Biochemist: The site on the chaperone modulatory protein CbpM mixes greasy helical surface with acidic and basic side chains. How does a binder cover the hydrocarbon without stranding a charge? Here is what we start from.

Target: MSYTEDQVVATVETLSVERLRRWVAEGWIIPATGEAVLTFTEIDVARVRLVCHLTDELDVGEEAVPVILSLLDQVHGLRGELKRLAGAIERQPETVRDAIRRELEPDRTG

Starting 82-residue minibinder: MSRRFRRWTERQLRRYGIDPDELSDRQFEVAAILALILYLQYRAKGRFGRPSRRERRRARRTFEAMVELAEKIFRRLFGDDQ

Predicted complex (target, then binder):
Amino acid sequence: MSYTEDQVVATVETLSVERLRRWVAEGWIIPATGEAVLTFTEIDVARVRLVCHLTDELDVGEEAVPVILSLLDQVHGLRGELKRLAGAIERQPETVRDAIRRELEPDRTG
Amino acid sequence: MSRRFRRWTERQLRRYGIDPDELSDRQFEVAAILALILYLQYRAKGRFGRPSRRERRRARRTFEAMVELAEKIFRRLFGDDQ
């Protein structure tokens, strides 16, 4: 499902087109460029809704917004990388997997 | 996440009426970000004491928005939702 600029503004309370365009220009929201119009995914809409809560309800300073968004992105990035790594390990020969398992013994913490 | 930071996070969430025992591990990681935001805003405004009913409601709505975003990103990247 994708949304036009006007549909996002209609869906998110207290959002104006001017605020949305500013956040796109700042790189806080990165919509797809379709056929000469911006399109927003459900992820983009959820991101916009969060920014509204941070700025309007929690009064977070604008310099902190991109840091918060980056932290949220990093949480999922790390989990995704771990999941991809686990998948790659599962595709290795059994001898390689056994060697890796030995290196990951629980009592290796300093 | 350190055990000390985890406990601090739980204390902050309870101040705002968010029950950490009901959160999945993934939701808890998101909640830790919220706890830091709330703490910094609370300190910046020079407030002490318990958050108001309105402040707790705002924190909850913000948390729900953060969780929604995080879950949608996770589904897009890994597709493990059935």

Structural biologist: It lays its second and third helices across the site. All the structures and binding outcomes we discuss are computed by a predictive model, not measured.

Biochemist: What do the binder mutations Q41N and K72T do? Gln41, in helix 2, hydrogen-bonds to the backbone of target Leu58 and Asp59. Lys72, in helix 3, pairs with target Glu42 and lies against Ile43 and Ala46.

Structural biologist: The prediction hardly moves, so the starting design remains the current lead. Asn41 keeps one backbone bond and Thr72 loses the salt bridge. Binder Lys45 now reaches target Leu58 and Asp59, perhaps compensating.

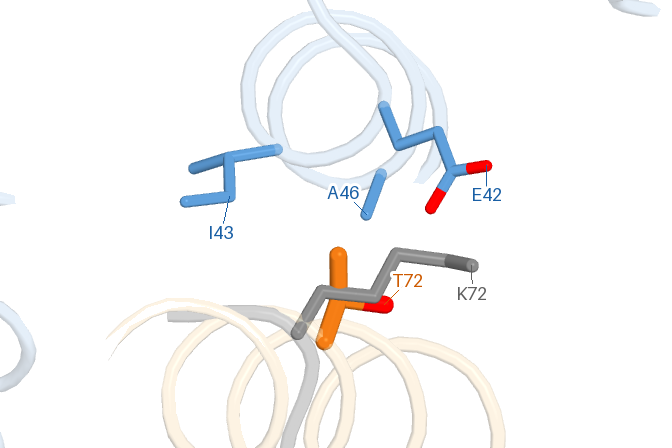
K72T beside target Glu42, Ile43 and Ala46, with the old side chain gray, the new one orange and target residues blue. Throughout, dashed lines are the polar contacts of just the one model drawn; the text goes by what most predictions agree on, which may be fewer bonds.

Biochemist: And T62V, L69Y and A70G, along helix 3? Thr62 rests on target His53 and Leu58, Leu69 on Ala46 and Arg47, and Ala70 on His76, with a backbone hydrogen bond.

Structural biologist: This variant comes out ahead in the prediction and becomes the current lead. Tyr69 adds target Ile43, Leu50 and His76 and hydrogen-bonds to Arg47 and Asp73. Val62 adds target Glu57, while Gly70 only grazes His76. A ring with a polar tip plausibly suits that mixed surface, though the three mutations share the credit.

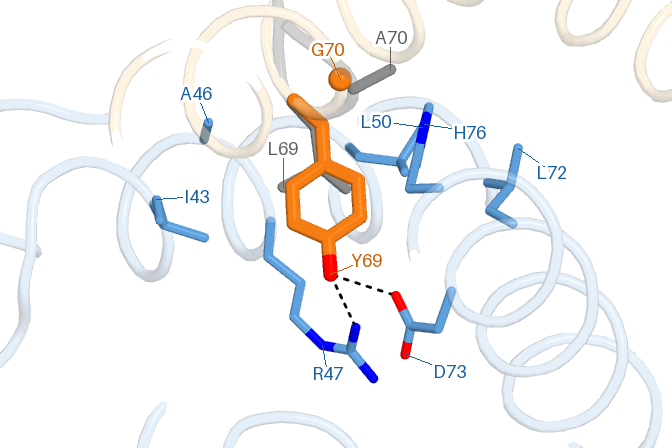
L69Y and A70G among target Ile43, Ala46, Arg47, Leu50, Asp73 and His76.

Biochemist: What about A65L with E68A? Ala65 sits against target Leu50 and His53, and Glu68 touches Ala46 and pairs with Arg49.

Structural biologist: It is expected to be a weaker binder. Ala68 has no lasting contact. Leu65 reaches target Arg49, but binder Val62 loses target Glu57 and Tyr69 loses Leu50. The larger side chain may crowd its neighbors off the surface.

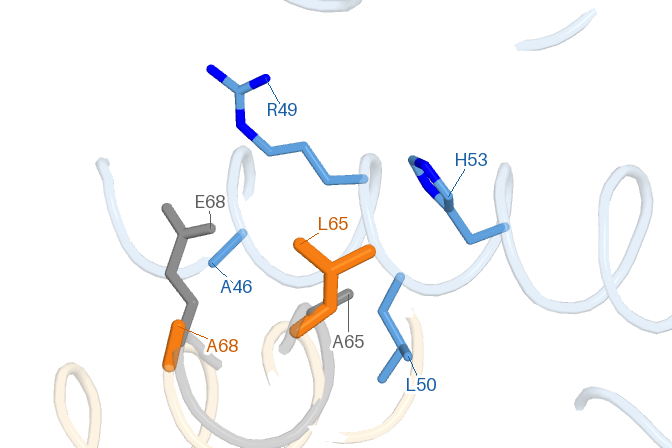
A65L and E68A with target Ala46, Arg49, Leu50 and His53.

Biochemist: Take M66F, G70A and F78Y. Met66 lies on target Leu50 and Leu72, Gly70 skims His76, and Phe78 covers Gly80 and Lys83.

Structural biologist: That falls far behind in the prediction, with no reliable bound arrangement to inspect. The starting design accommodates alanine at 70, so I suspect a rigid ring fits poorly where flexible Met66 sits, but that is an inference.

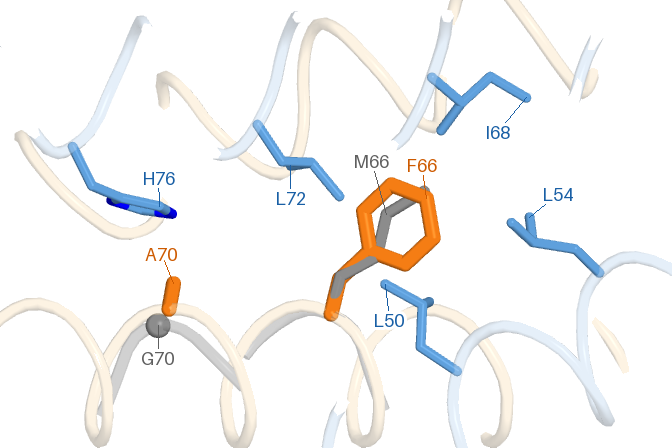
M66F and G70A near target Leu50, Leu54, Ile68, Leu72 and His76.

Biochemist: And F78Y alone, at that same contact with target Gly80 and Lys83?

Structural biologist: Predicted binding is about level, and the current lead stands. Tyr78 stays on target Gly80 and trades Lys83 for Arg84. Either ring seems acceptable, which points to the other two mutations in the previous variant.

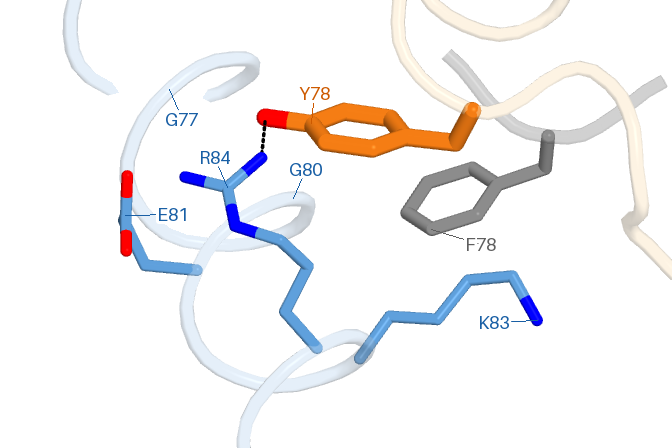
F78Y beside target Gly80, Lys83 and Arg84.

Biochemist: How about K45N in helix 2? In the current lead, Lys45 only brushes target Leu58 and Asp59.

Structural biologist: The model sees little difference, so we keep lysine. Asn45 makes no persistent contact, and such a marginal position probably has little to lose.

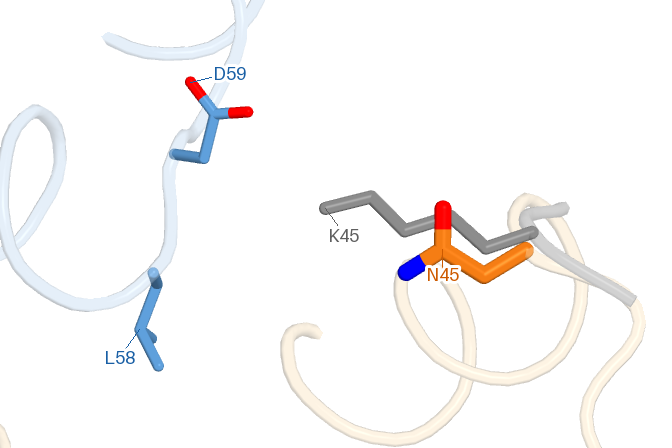
K45N near target Leu58 and Asp59.

Biochemist: What does E29D do? Glu29, in helix 2, forms a salt bridge with target Arg79.

Structural biologist: It is expected to be a much stronger binder and takes over as the current lead. Asp29 keeps the bridge and also meets target Val75, while binder Phe74 settles onto target His76, Arg79 and Gly80. With one methylene fewer, the acid may hold the arginine in a position that lets the ring close in.

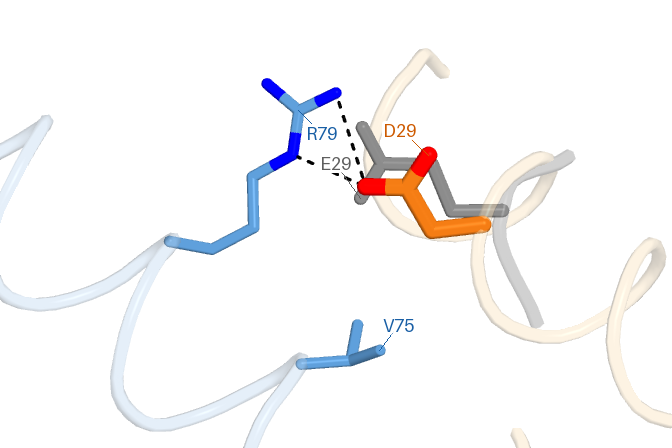
E29D with target Val75 and Arg79.

Biochemist: Consider D29Y, L34Y and A65V. Asp29 holds target Val75 and Arg79, Leu34 in helix 2 grazes Leu58, and Ala65 meets Leu50 and His53.

Structural biologist: This one comes out far behind, and the model cannot place it with confidence. It removes an acid and adds bulk at three positions. Either could hurt, and I cannot separate them.

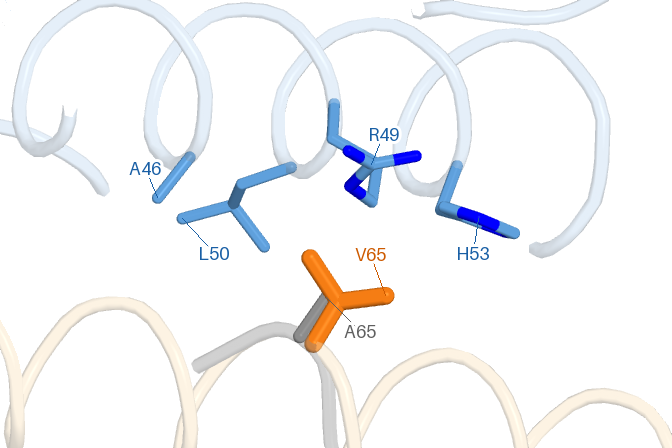
A65V amid target Ala46, Arg49, Leu50 and His53.

Biochemist: And V62E, G70L and K72R? Val62 contacts target His53, Glu57 and Leu58, Gly70 is just within reach of His76, and Lys72 engages Glu42 and Ile43.

Structural biologist: Much weaker binding is expected, again without a trustworthy complex. Glu62 would bring negative charge next to target Glu57, and Leu70 may lack room, but neither explanation is tested alone.

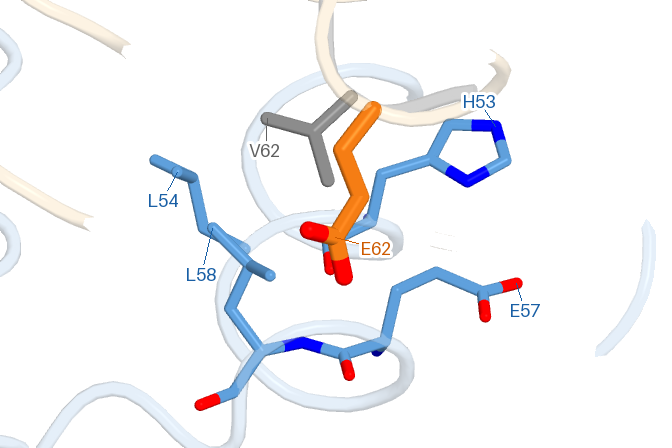
V62E, with the variant laid onto the earlier design's pose, near target His53, Leu54, Glu57 and Leu58.

Biochemist: What about D29S, where aspartate touches target Val75 and pairs with Arg79?

Structural biologist: The variant trails by a wide margin in the prediction. Ser29 has no salt bridge and scarcely reaches target Val75, and binder Phe74 loses its hold on the target. Serine is short but neutral, and glutamate is charged but longer, so the position appears to need both shortness and charge.

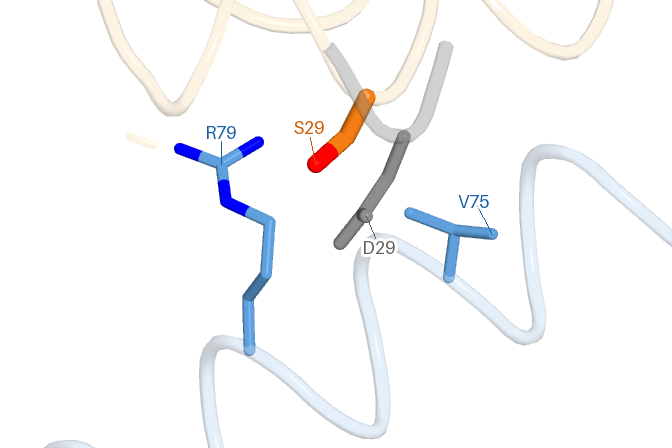
D29S with target Val75 and Arg79.

Biochemist: Then D25E, A65L and F74Y? Asp25, in helix 2, lightly touches target Arg79. Ala65 faces Leu50 and His53, and Phe74 spans His76, Arg79 and Gly80.

Structural biologist: Together they give a much weaker predicted binder. Glu25 remains peripheral, Tyr74 keeps only target Gly80, and binder Asp29 slips off target Val75. With Leu65, binder Val62 and Tyr69 lose the same contacts as before. That repetition supports crowding at 65, though the new hydroxyl at 74 may also cost something.

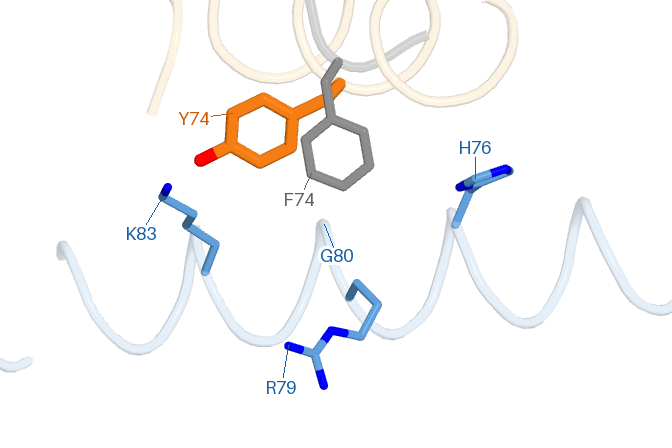
F74Y near target His76, Arg79, Gly80 and Lys83.

Biochemist: How do Q41M, K72N and Q82Y fare? Gln41 lies against target Leu58 and bonds to its backbone, Lys72 meets Glu42 and Ile43, and Gln82, in the tail, skims Lys83.

Structural biologist: The prediction is essentially a tie, leaving the current lead in place. Met41 contacts target Leu58 and Val60, Asn72 contacts Ile43 and Ala46, and Tyr82 leans on Lys83. Added packing may offset the lost hydrogen bond and salt bridge.

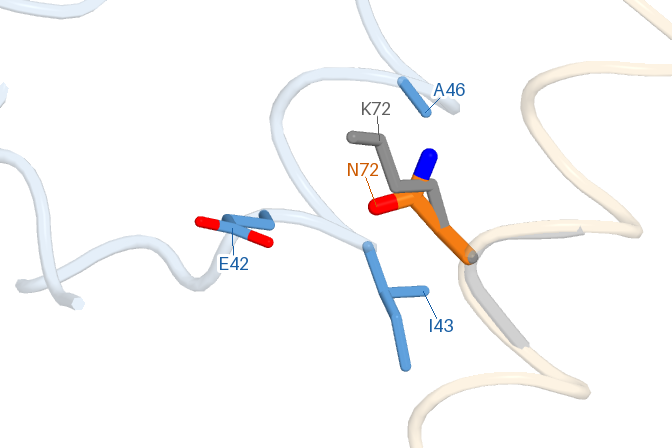
K72N beside target Glu42, Ile43 and Ala46.

Biochemist: And D25L with E68Q? Asp25 is at the fringe of target Arg79, and Glu68 pairs with Arg49.

Structural biologist: The pair comes out ahead in the prediction, giving a new current lead. Leu25 still only grazes target Arg79, and Gln68 gives up the bridge and just brushes Ala46. These contacts do not explain the gain. They do suggest that the bridge is dispensable, which casts more suspicion on Leu65 in the A65L, E68A variant.

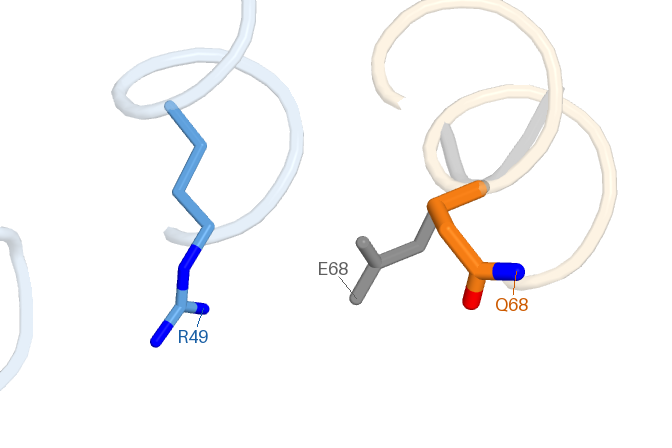
E68Q near target Arg49.

Biochemist: What does I73V do? Ile73, in helix 3, sits against target Ile43 and His76.

Structural biologist: A weaker binder is expected. Val73 hardly reaches either residue, despite small contact gains elsewhere. Isoleucine's extra carbon probably fills space that valine leaves open.

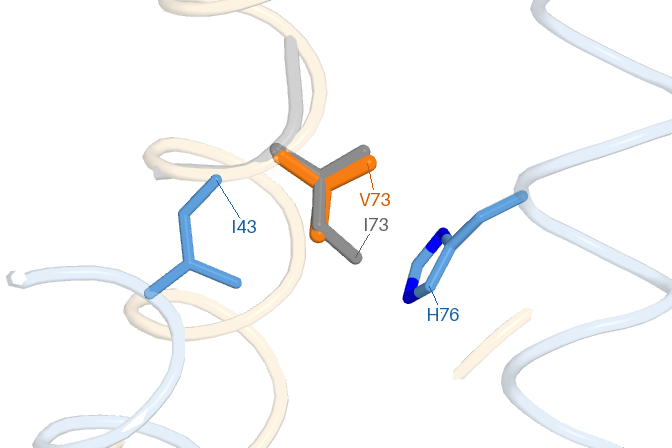
I73V with target Ile43 and His76.

Biochemist: Take L25D, Q41Y and M66L. Leu25 skims target Arg79, Gln41 touches Leu58 and bonds to its backbone, and Met66 rests on Leu72.

Structural biologist: The prediction puts this far behind and yields no dependable binding geometry. Earlier leads carry Asp25, so a bulky Tyr41 or a branched Leu66 seems the likelier cause.

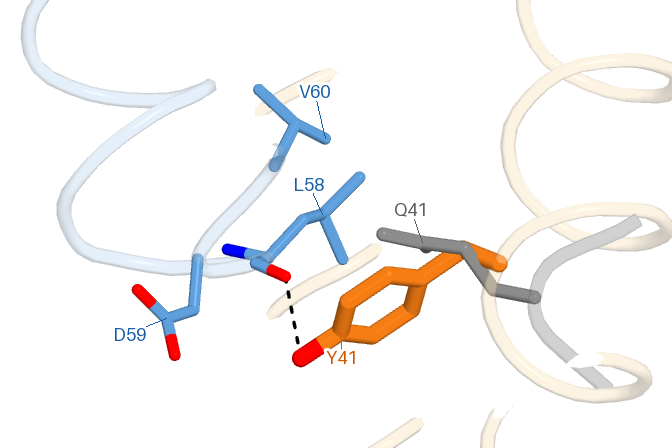
Q41Y near target Leu58, Asp59 and Val60.

Biochemist: And R50P, F74A and D80E? Arg50 and Asp80 are in loops, with no regular target contact, while Phe74 covers target His76, Arg79 and Gly80.

Structural biologist: It is expected to bind much more weakly. None of the new residues holds onto the target. Losing the ring is the simplest explanation, although proline could also alter its loop.

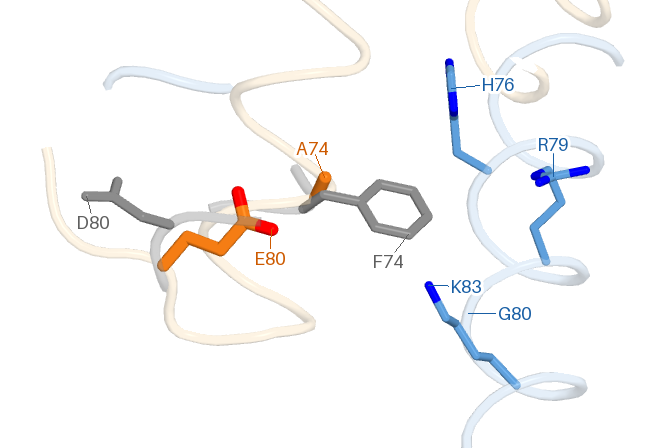
F74A and D80E with target His76, Arg79, Gly80 and Lys83.

Biochemist: Which design is best overall?

Structural biologist: The one carrying D25L, E29D, T62V, E68Q, L69Y and A70G. It comes out far ahead of the start in the prediction, with a confidently modelled interface.

Its sequence is: MSRRFRRWTERQLRRYGIDPDELSLRQFDVAAILALILYLQYRAKGRFGRPSRRERRRARRVFEAMVQYGEKIFRRLFGDDQ

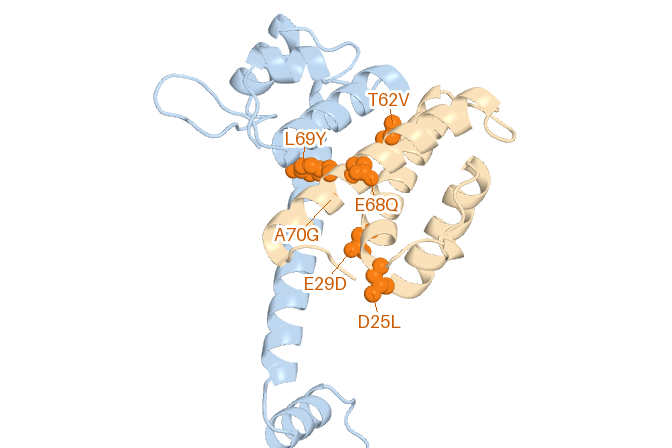
The whole final complex, with the target pale blue, the binder pale orange and side chains that differ from the start as orange spheres.

Biochemist: So what does this target want from a binder?

Structural biologist: The predictions favor a short acid at binder position 29, paired with target Arg79, and phenylalanine at 74 over target His76, Arg79 and Gly80. They favor isoleucine at 73 against target Ile43 and His76. Tyrosine at 69, hydrogen-bonded to target Arg47 and Asp73, belongs to a favored set with Val62 and Gly70.

Binder Val30, Ile33, Ile37 and Leu38 cover target Ile68, Leu71, Leu72 and Leu58, and binder Arg58 and Arg61 pair with target Glu57, although none of those is varied. Binder positions 45 and 78 tolerate the swaps tried, and the salt bridges from 68 and 72 look optional.

The clearest things to avoid, by these predictions, are lengthening or neutralizing Asp29 and shortening Ile73. Less certainly, since the evidence comes from combined mutations, they favor keeping 65 and 70 small, retaining Met66 and Phe74, and avoiding an acid at 62 or a ring at 41.